The starting design was a 65-residue minibinder that lay with its first and third helices against a largely helical surface of its target, an Ead/Ea22-like family protein from Citrobacter. All structures and effects on binding were computed rather than measured, each outcome reflecting how a predicted interface was judged.

Target sequence: MTATNKPMTGAQLDELMAVAMRMQSDSEKMGERPVSLFAYAVQIAVLEIREVRSKYEELQSQNADMAVQLTNAESKCRELAAGHWPRLQEQDINALMRFNETCEDGEGYDIGAEAMARLVEIGLAGKGPHGIRNITPFGQWVINAREGEVDLEPLKTEEDNIAESALRMAQLRTGAAQ

Starting binder sequence: SSSSSSSKKRILRLFLQLVKELKEINSGNKEIAEELIEKIESYLESGDTDGVDWEKFAELFIEII

The two are predicted to dock like this:
């Protein structure tokens, strides 16, 4: 069984349109109404296929533009993070994870004042009501990445993931050498 | 003489491709599209291009588009 469903080419659609127009003209001259209706319906169908293809191409172009914009925005975010954010060290992640384990009480953070001040400085923890420390949305993102696989955005490529891992490793190495 | 028959076969082959493409992009009336495909294929196999029931083709095709 041949399962190939190839789309009609533009040349095939042009030929079908020309044939349908001739059939309509000839059948109208001969008073063959069913043939004329058929020929007209074929012309409408050809036009509809072209319109659908045009819209599909437009949507594909829009998707490509949005993918580029997303990649650029992600690169900009990484650049800004590197410029404004102290290098995240393994000990910072460990302190955050410990704080998360004790966070239910809110009163019992046992990582010490110096480590807590560090988490606040780098944006992993913040001030909640009445001076209570809480985990920021950024801190929660780091926890999720460390504890388990976070669903990656569909637009990220394997190359993007490798680049992010390499940057993270370079940052960790630089911090350790200090 | 024979040019009309060869031309009718080409038209039917183009129309068959059209109906198959419409079936793929149309979420409805797949049963009607399949019926039309079978009728076109029957005419092509038999070679009876002069016996094509164009009124039935028009009726079925309008239900697809």
């Amino acid at each position: 069984m041949t399962a190939t469903n190839k789309p009609m080419t533009g040349a095939q659609l042009d030929e079908l349109m020309a044939v349908a127009m001739r059939m309509q003209s000839d059948s109208e001259k001969m008073g063959e109404r069913p043939v004329s209706l058929f020929a007209y319906a074929v012309q409408i169908a050809v036009l509809e296929i072209r319109e659908v293809r045009s819209k599909y191409e437009e949507l594909q172009s829009q998707n490509a533009d949005m993918a580029v914009q997303l990649t650029n925005a992600e690169s900009k975010c990484r650049e800004l993070a590197a410029g404004h954010w102290p290098r995240l060290q393994e000990q910072d992640i460990n302190a955050l994870m410990r704080f998360n384990e004790t966070c239910e009480d809110g009163e019992g953070y046992d990582i010490g004042a110096e480590a807590m001040a560090r988490l606040v400085e780098i944006g992993l923890a913040g001030k909640g009501p009445h001076g209570i420390r809480n985990i920021t949305p950024f801190g929660q993102w780091v926890i999720n990445a460390r504890e388990g696989e976070v669903d990656l955005e569909p637009l990220k490529t394997e190359e993007d993931n490798i680049a992010e891992s390499a940057l993270r490793m370079a940052q960790l190495r630089t911090g350790a050498a200090q | 003489s024979s040019s009309s028959s060869s031309s009718k076969k080409r038209i039917l082959r183009l129309f068959l491709q059209l109906v198959k493409e419409l079936k793929e992009i149309n979420s409805g009336n797949k049963e009607i599209a399949e019926e039309l495909i079978e009728k076109i294929e029957s005419y092509l196999e038999s070679g009876d291009t002069d016996g094509v029931d164009w009124e039935k083709f028009a009726e079925l095709f309008i239900e697809i588009i």

On the binder's first helix, Phe15, Leu18 and Leu22 covered a hydrophobic strip that included target Leu16, Phe38, Val42, Ala45 and Ile49. Salt bridges flanked it, from binder Arg10 to target Glu15 and from binder Glu21 to target Arg53. From the third helix, Trp54, Ala58 and Phe61 met a patch running from target Met23 and Val35 to Ala45. Below, residues belong to the binder unless assigned to the target, and the incumbent is the best design at that point.

## Ile62→Asp

The Ile62→Asp mutant was predicted to bind worse than the starting design. Ile62, on the third helix, had only grazed target Ala41, and aspartate made no lasting contact. Contacts shifted elsewhere, and Gln17 lost its hydrogen bond to target Gln12. A charge beside the hydrophobic patch may have been unwelcome.

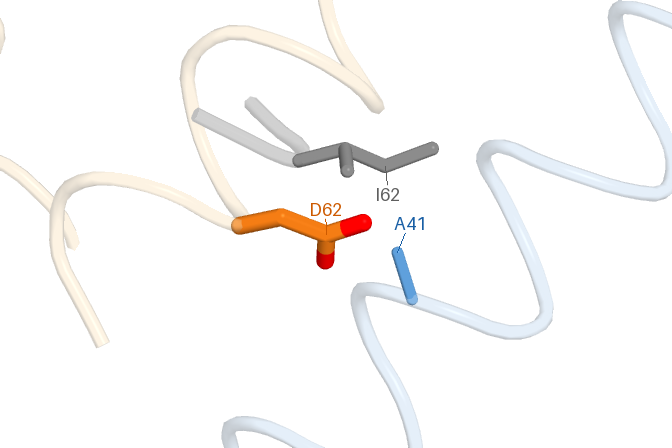
Ile62→Asp beside target Ala41, with the old side chain in gray, the new in orange and the target in blue. Dashes in these pictures mark polar contacts in a single prediction; some don't hold up in repeat predictions, and the text doesn't count them.

## Ser7→Met and Gln17→Leu

Combining Ser7→Met with Gln17→Leu, both on the first helix, left predicted binding about the same, and neither was kept. Methionine reached target Arg22, where serine had held no contact. Leucine still lay against target Met8 but could not hydrogen-bond to target Gln12. Gain and loss may have cancelled, or both may have been small.

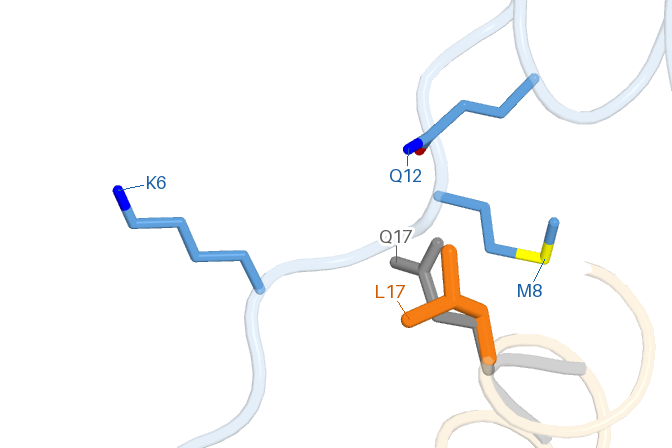
Gln17→Leu with target Lys6, Met8 and Gln12.

## Ala58→Ile

With Ala58→Ile, predicted binding worsened. Alanine had rested on target Phe38, and isoleucine additionally touched target Pro34 and Leu37, but Glu24 and Ile65 lost their contacts with the target. The bulkier, branched side chain may have altered how the binder seated.

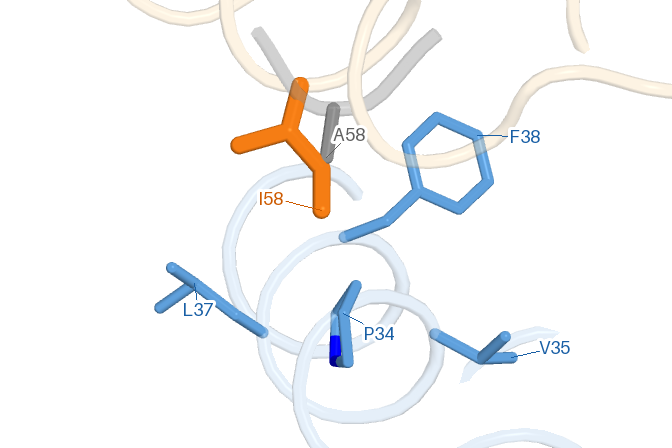
Ala58→Ile among target Pro34, Val35, Leu37 and Phe38.

## Glu21→Ile and Glu55→Met

The mutant carrying Glu21→Ile and Glu55→Met was predicted to bind worse. Glu21 had paired with target Arg53 and hydrogen-bonded to the backbone of target Met8, whereas isoleucine offered only nonpolar contact with target Pro7 and Met8. Position 55 touched target Pro34 either way. The lost polar bonds were the likelier cause, although the changes were not separated.

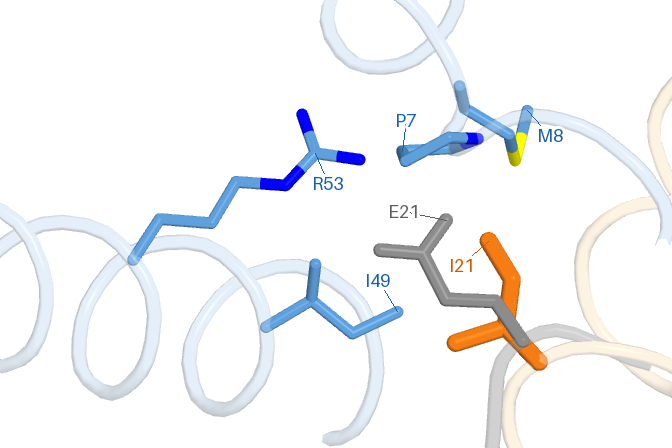
Glu21→Ile with target Pro7, Met8, Ile49 and Arg53.

## Arg10→Val and Glu24→Ala

Arg10→Val together with Glu24→Ala gave worse predicted binding. Short, uncharged valine could not reproduce the salt bridge to target Glu15, and alanine gave up a hydrogen bond to target Asn5. The first helix thus lost two polar attachments, and either could have mattered.

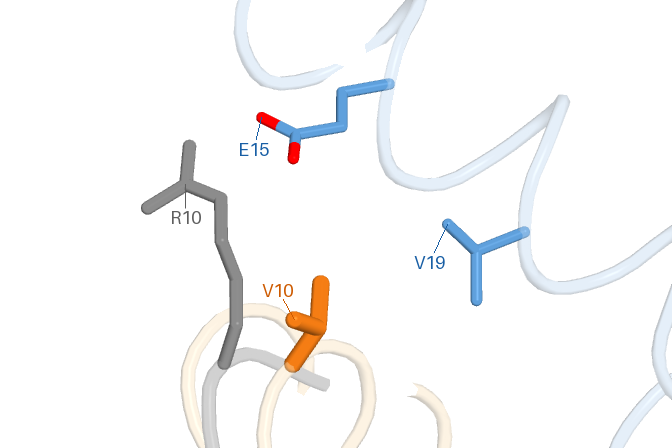
Arg10→Val near target Glu15 and Val19.

## Leu18→Phe

After Leu18→Phe, the design was predicted to bind worse. Leucine had sat centrally among target Met8, Leu16, Val42 and Ala45. Phenylalanine left target Val42 and reached target Leu13, Val46 and Ile49, while Glu21 lost its contact with that isoleucine. The ring touched more of the target but probably fitted the site less comfortably.

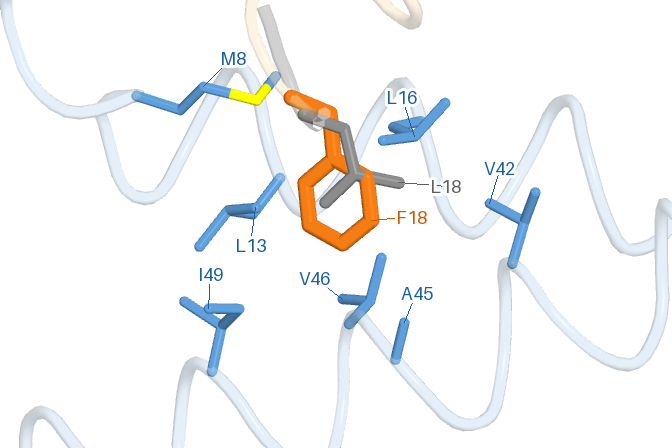
Leu18→Phe surrounded by target Met8, Leu13, Leu16, Val42, Ala45, Val46 and Ile49.

## Glu24→Ala

On its own, Glu24→Ala made little difference to predicted binding and was not retained. The hydrogen bond to target Asn5 disappeared, while Ile25 came against target Val52. That bond therefore seemed dispensable, which pointed to Arg10→Val, alone or in combination, as the liability in the earlier pair.

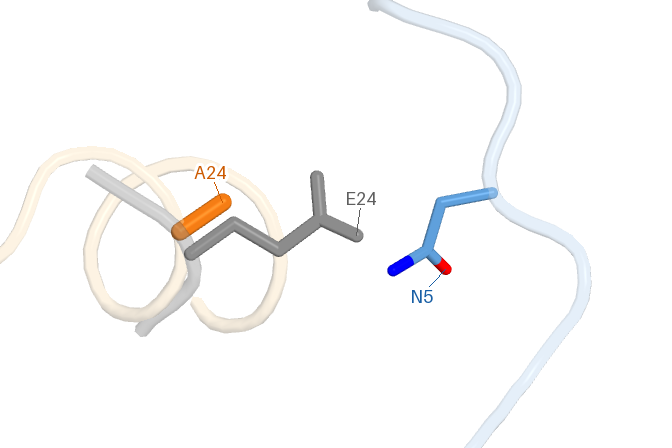
Glu24→Ala beside target Asn5.

## Phe61→Leu

The Phe61→Leu mutant was predicted to bind better and replaced the starting design as the incumbent. Leucine met target Ala41, Val42 and Ala45, just as phenylalanine had. The differences lay elsewhere: Leu18 gained target Val46 and Ile49 and Ile25 gained target Val52, while Glu24 left target Asn5 and Ile65 left target Ala41. Leucine may have let the helices settle more favorably on the hydrophobic strip.

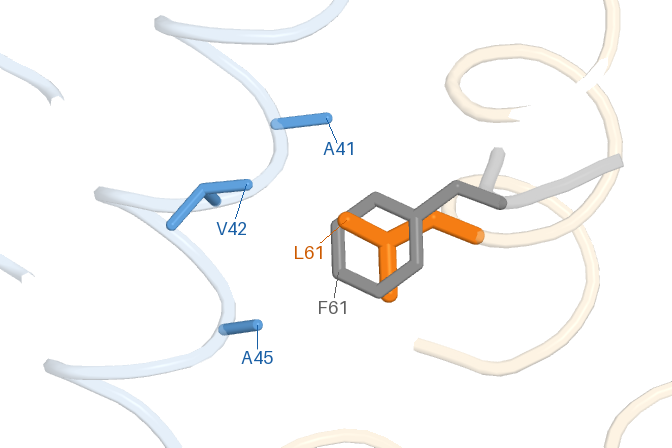
Phe61→Leu against target Ala41, Val42 and Ala45.

## Phe57→Gln

Predicted binding was essentially unchanged by Phe57→Gln, and the incumbent stood. Both side chains leaned on target Phe38 from the third helix, suggesting that this contact did not require an aromatic ring.

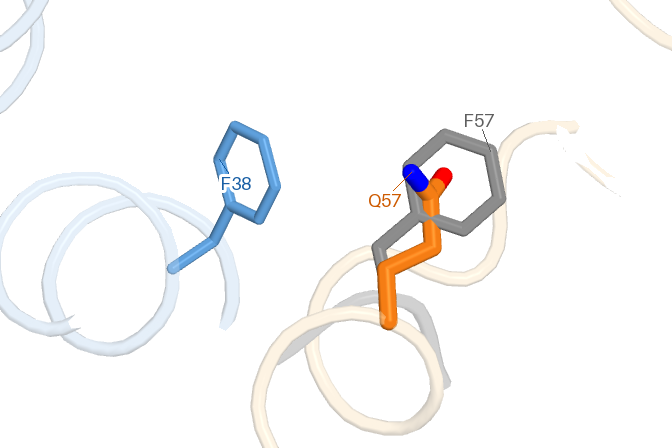
Phe57→Gln beside target Phe38.

## Leu18→His and Leu61→Trp

With Leu18→His and Leu61→Trp, the design was predicted to bind far worse. The leucines had covered much of the hydrophobic strip, both touching target Ala45. The mutant could not be placed reliably, so its contacts were unknown. Burying polar histidine or accommodating bulky tryptophan could each have been costly.

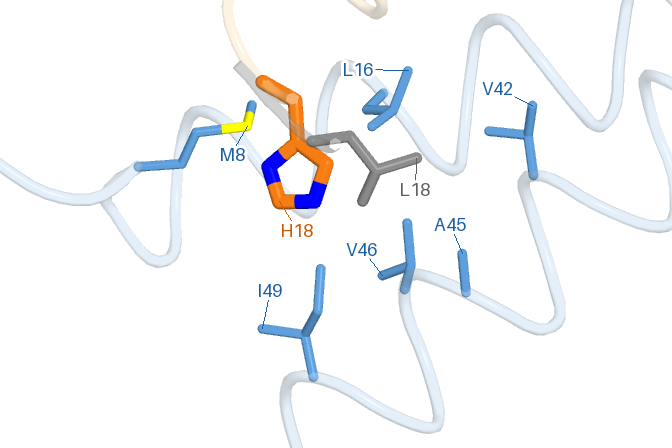
Leu18→His with target Met8, Leu16, Val42, Ala45, Val46 and Ile49.

## Leu61→Tyr

The Leu61→Tyr mutant was predicted to bind about as well as the incumbent, so leucine stayed. Tyrosine kept target Ala45 but left target Ala41 and Val42, and new contacts elsewhere, including Ile11 with target Phe38, may have compensated. Tolerance of this ring meant that size alone could not explain leucine's advantage over phenylalanine.

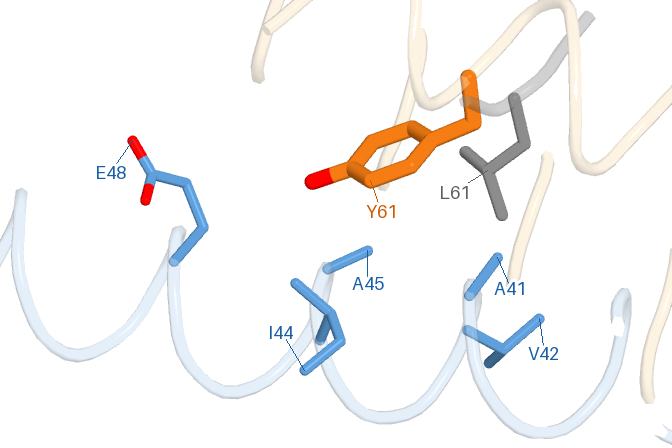
Leu61→Tyr with target Ala41, Val42, Ile44, Ala45 and Glu48.

## Lys20→Tyr and Ile62→Val

Pairing Lys20→Tyr with Ile62→Val had no clear effect on predicted binding, and neither was carried forward. Tyrosine reached from the first helix to target Thr4, where lysine had made no stable contact, while the shorter valine drew back from target Ala41. Both contacts appeared peripheral.

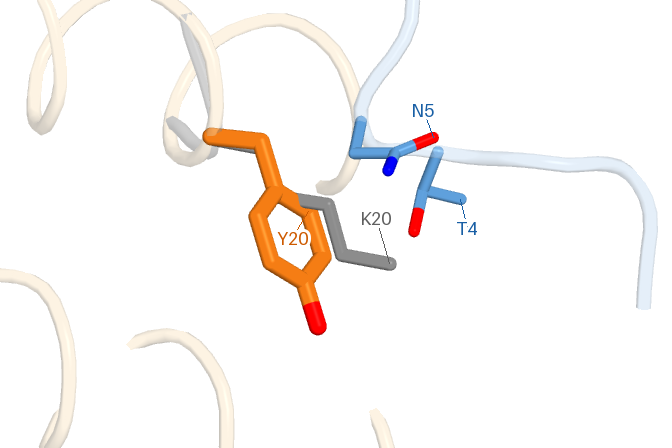
Lys20→Tyr near target Thr4 and Asn5.

## Arg10→Met and Gln17→Tyr

Predicted binding held level with Arg10→Met and Gln17→Tyr, leaving the incumbent in place. The salt bridge to target Glu15 and the hydrogen bond to target Gln12 were both lost, although tyrosine still touched target Met8. The bridge thus seemed inessential here. The earlier result with valine might instead have reflected its low preference for helices.

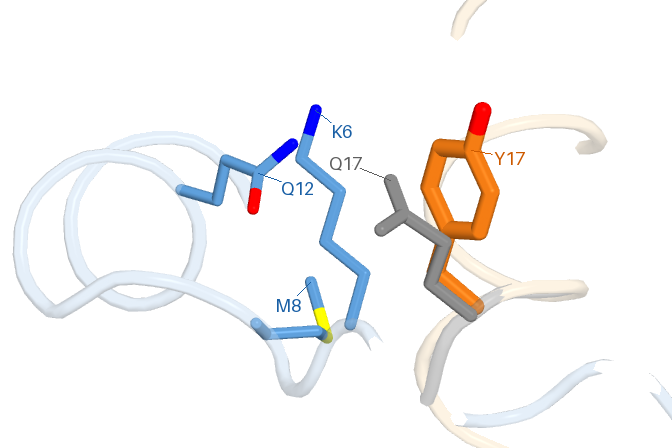
Gln17→Tyr with target Lys6, Met8 and Gln12.

## Phe15→Trp and Trp54→Phe

The mutant with Phe15→Trp and Trp54→Phe was predicted to bind better and became the incumbent, retaining Leu61. Position 15 exchanged target Val42 for target Met23 while staying on target Phe38. Phe54 preserved tryptophan's contacts with target Met23, Pro34, Val35 and Phe38. Nearby, Leu61 gained target Phe38, and Leu18 shifted from target Val46 and Ile49 to target Val42. Moving the larger ring to the first helix may have improved the fit around target Phe38, but neither change could be credited alone.

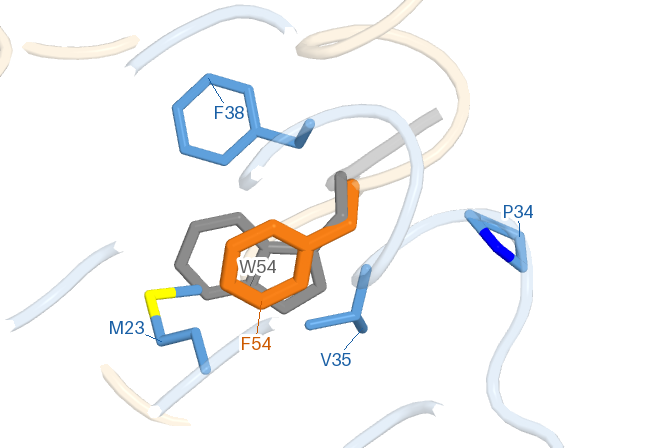
Trp54→Phe against target Met23, Pro34, Val35 and Phe38.

## Leu18→His

Leu18→His alone made predicted binding far worse. Leucine had been nestled among target Leu16, Val42 and Ala45, and with histidine no dependable arrangement of the complex emerged. These nonpolar side chains offer no hydrogen-bond partners to a buried imidazole, which probably explained the loss.

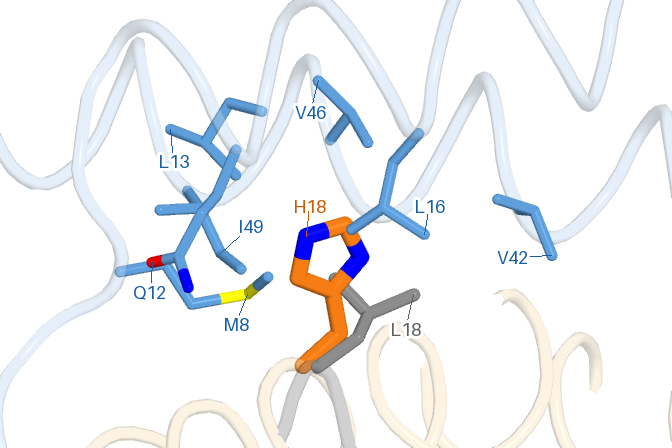
Leu18→His, laid onto the earlier design's pose, with target Met8, Gln12, Leu13, Leu16, Val42, Val46 and Ile49.

## Leu61→Ile

The change Leu61→Ile produced a mutant predicted to bind worse. Isoleucine kept target Phe38 and Ala41 but missed target Val42, and Ile65 slipped off target Ala41. Since the two isomers are equally large, branching closer to the backbone was the likely drawback.

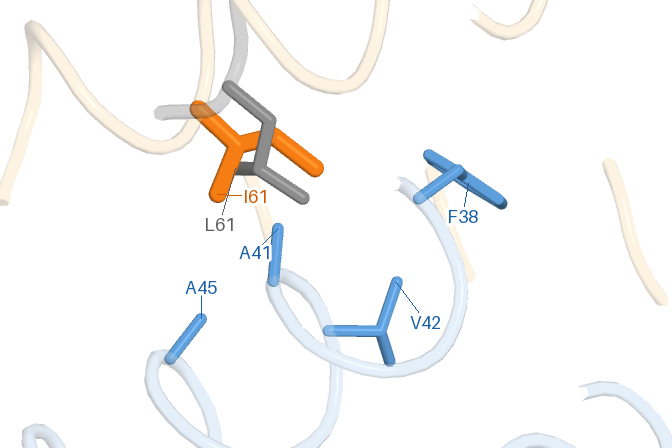
Leu61→Ile with target Phe38, Ala41, Val42 and Ala45.

## Gln17→Thr and Leu61→Trp

Far worse binding was predicted for Gln17→Thr with Leu61→Trp. Gln17 had engaged target Met8 and Gln12, and Leu61 target Phe38, Ala41 and Val42, but the mutant's placement was too uncertain to assign contacts. Because other mutants had tolerated replacing Gln17, crowding by tryptophan's double ring was the more plausible cause, though it was never tested alone.

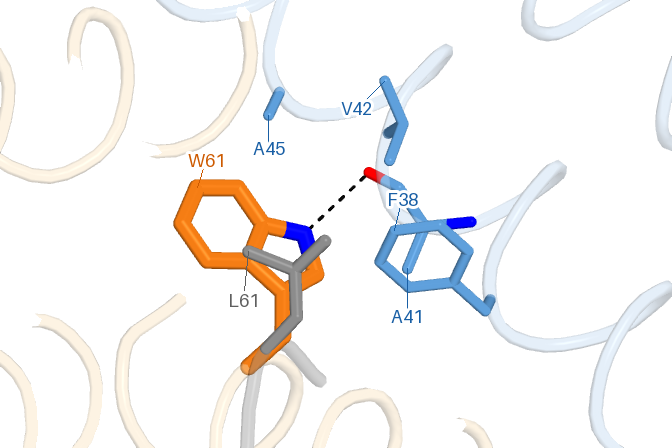
Leu61→Trp with target Phe38, Ala41, Val42 and Ala45.

## Glu21→Asp

Glu21→Asp left predicted binding much as it was and was not adopted. Aspartate no longer touched target Pro7 or Ile49, but it kept the salt bridge to target Arg53 and the hydrogen bond to the backbone of target Met8. The carboxylate apparently mattered more than the length of the side chain.

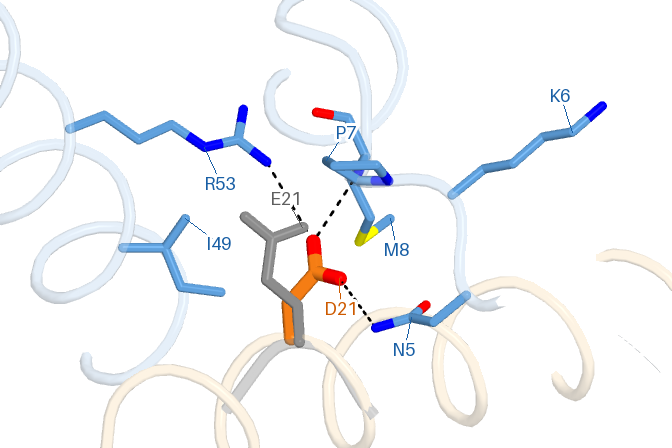
Glu21→Asp with target Asn5, Lys6, Pro7, Met8, Ile49 and Arg53.

## The resulting design and the target's preferences

The best design carried Phe15→Trp, Trp54→Phe and Phe61→Leu. Its interface was modelled with confidence, and it was predicted to bind far better than the starting design.

Final binder sequence: SSSSSSSKKRILRLWLQLVKELKEINSGNKEIAEELIEKIESYLESGDTDGVDFEKFAELLIEII

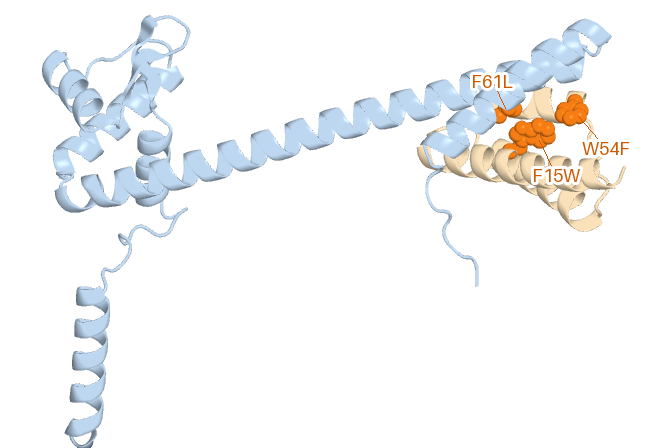
The final complex, with the target in pale blue, the binder in pale orange and the side chains that differ from the start as orange spheres.

The predictions favored a well-fitted hydrophobic core over a mere increase in contacts. Leucine suited position 18, against target Leu16, Val42 and Ala45, and position 61, against target Phe38, Ala41 and Val42, although tyrosine was tolerated at the latter. Trp15 and Phe54 were favored as a pair around target Met23 and Phe38. At the edge, an acidic side chain of either length appeared useful at position 21, facing target Arg53, while positions 17, 24 and 57 were more permissive.

The predictions argued against histidine or phenylalanine at 18, isoleucine at 58 or 61, and aspartate at 62. On the weaker evidence of paired changes, they also disfavored tryptophan at 61, valine at 10 and isoleucine at 21.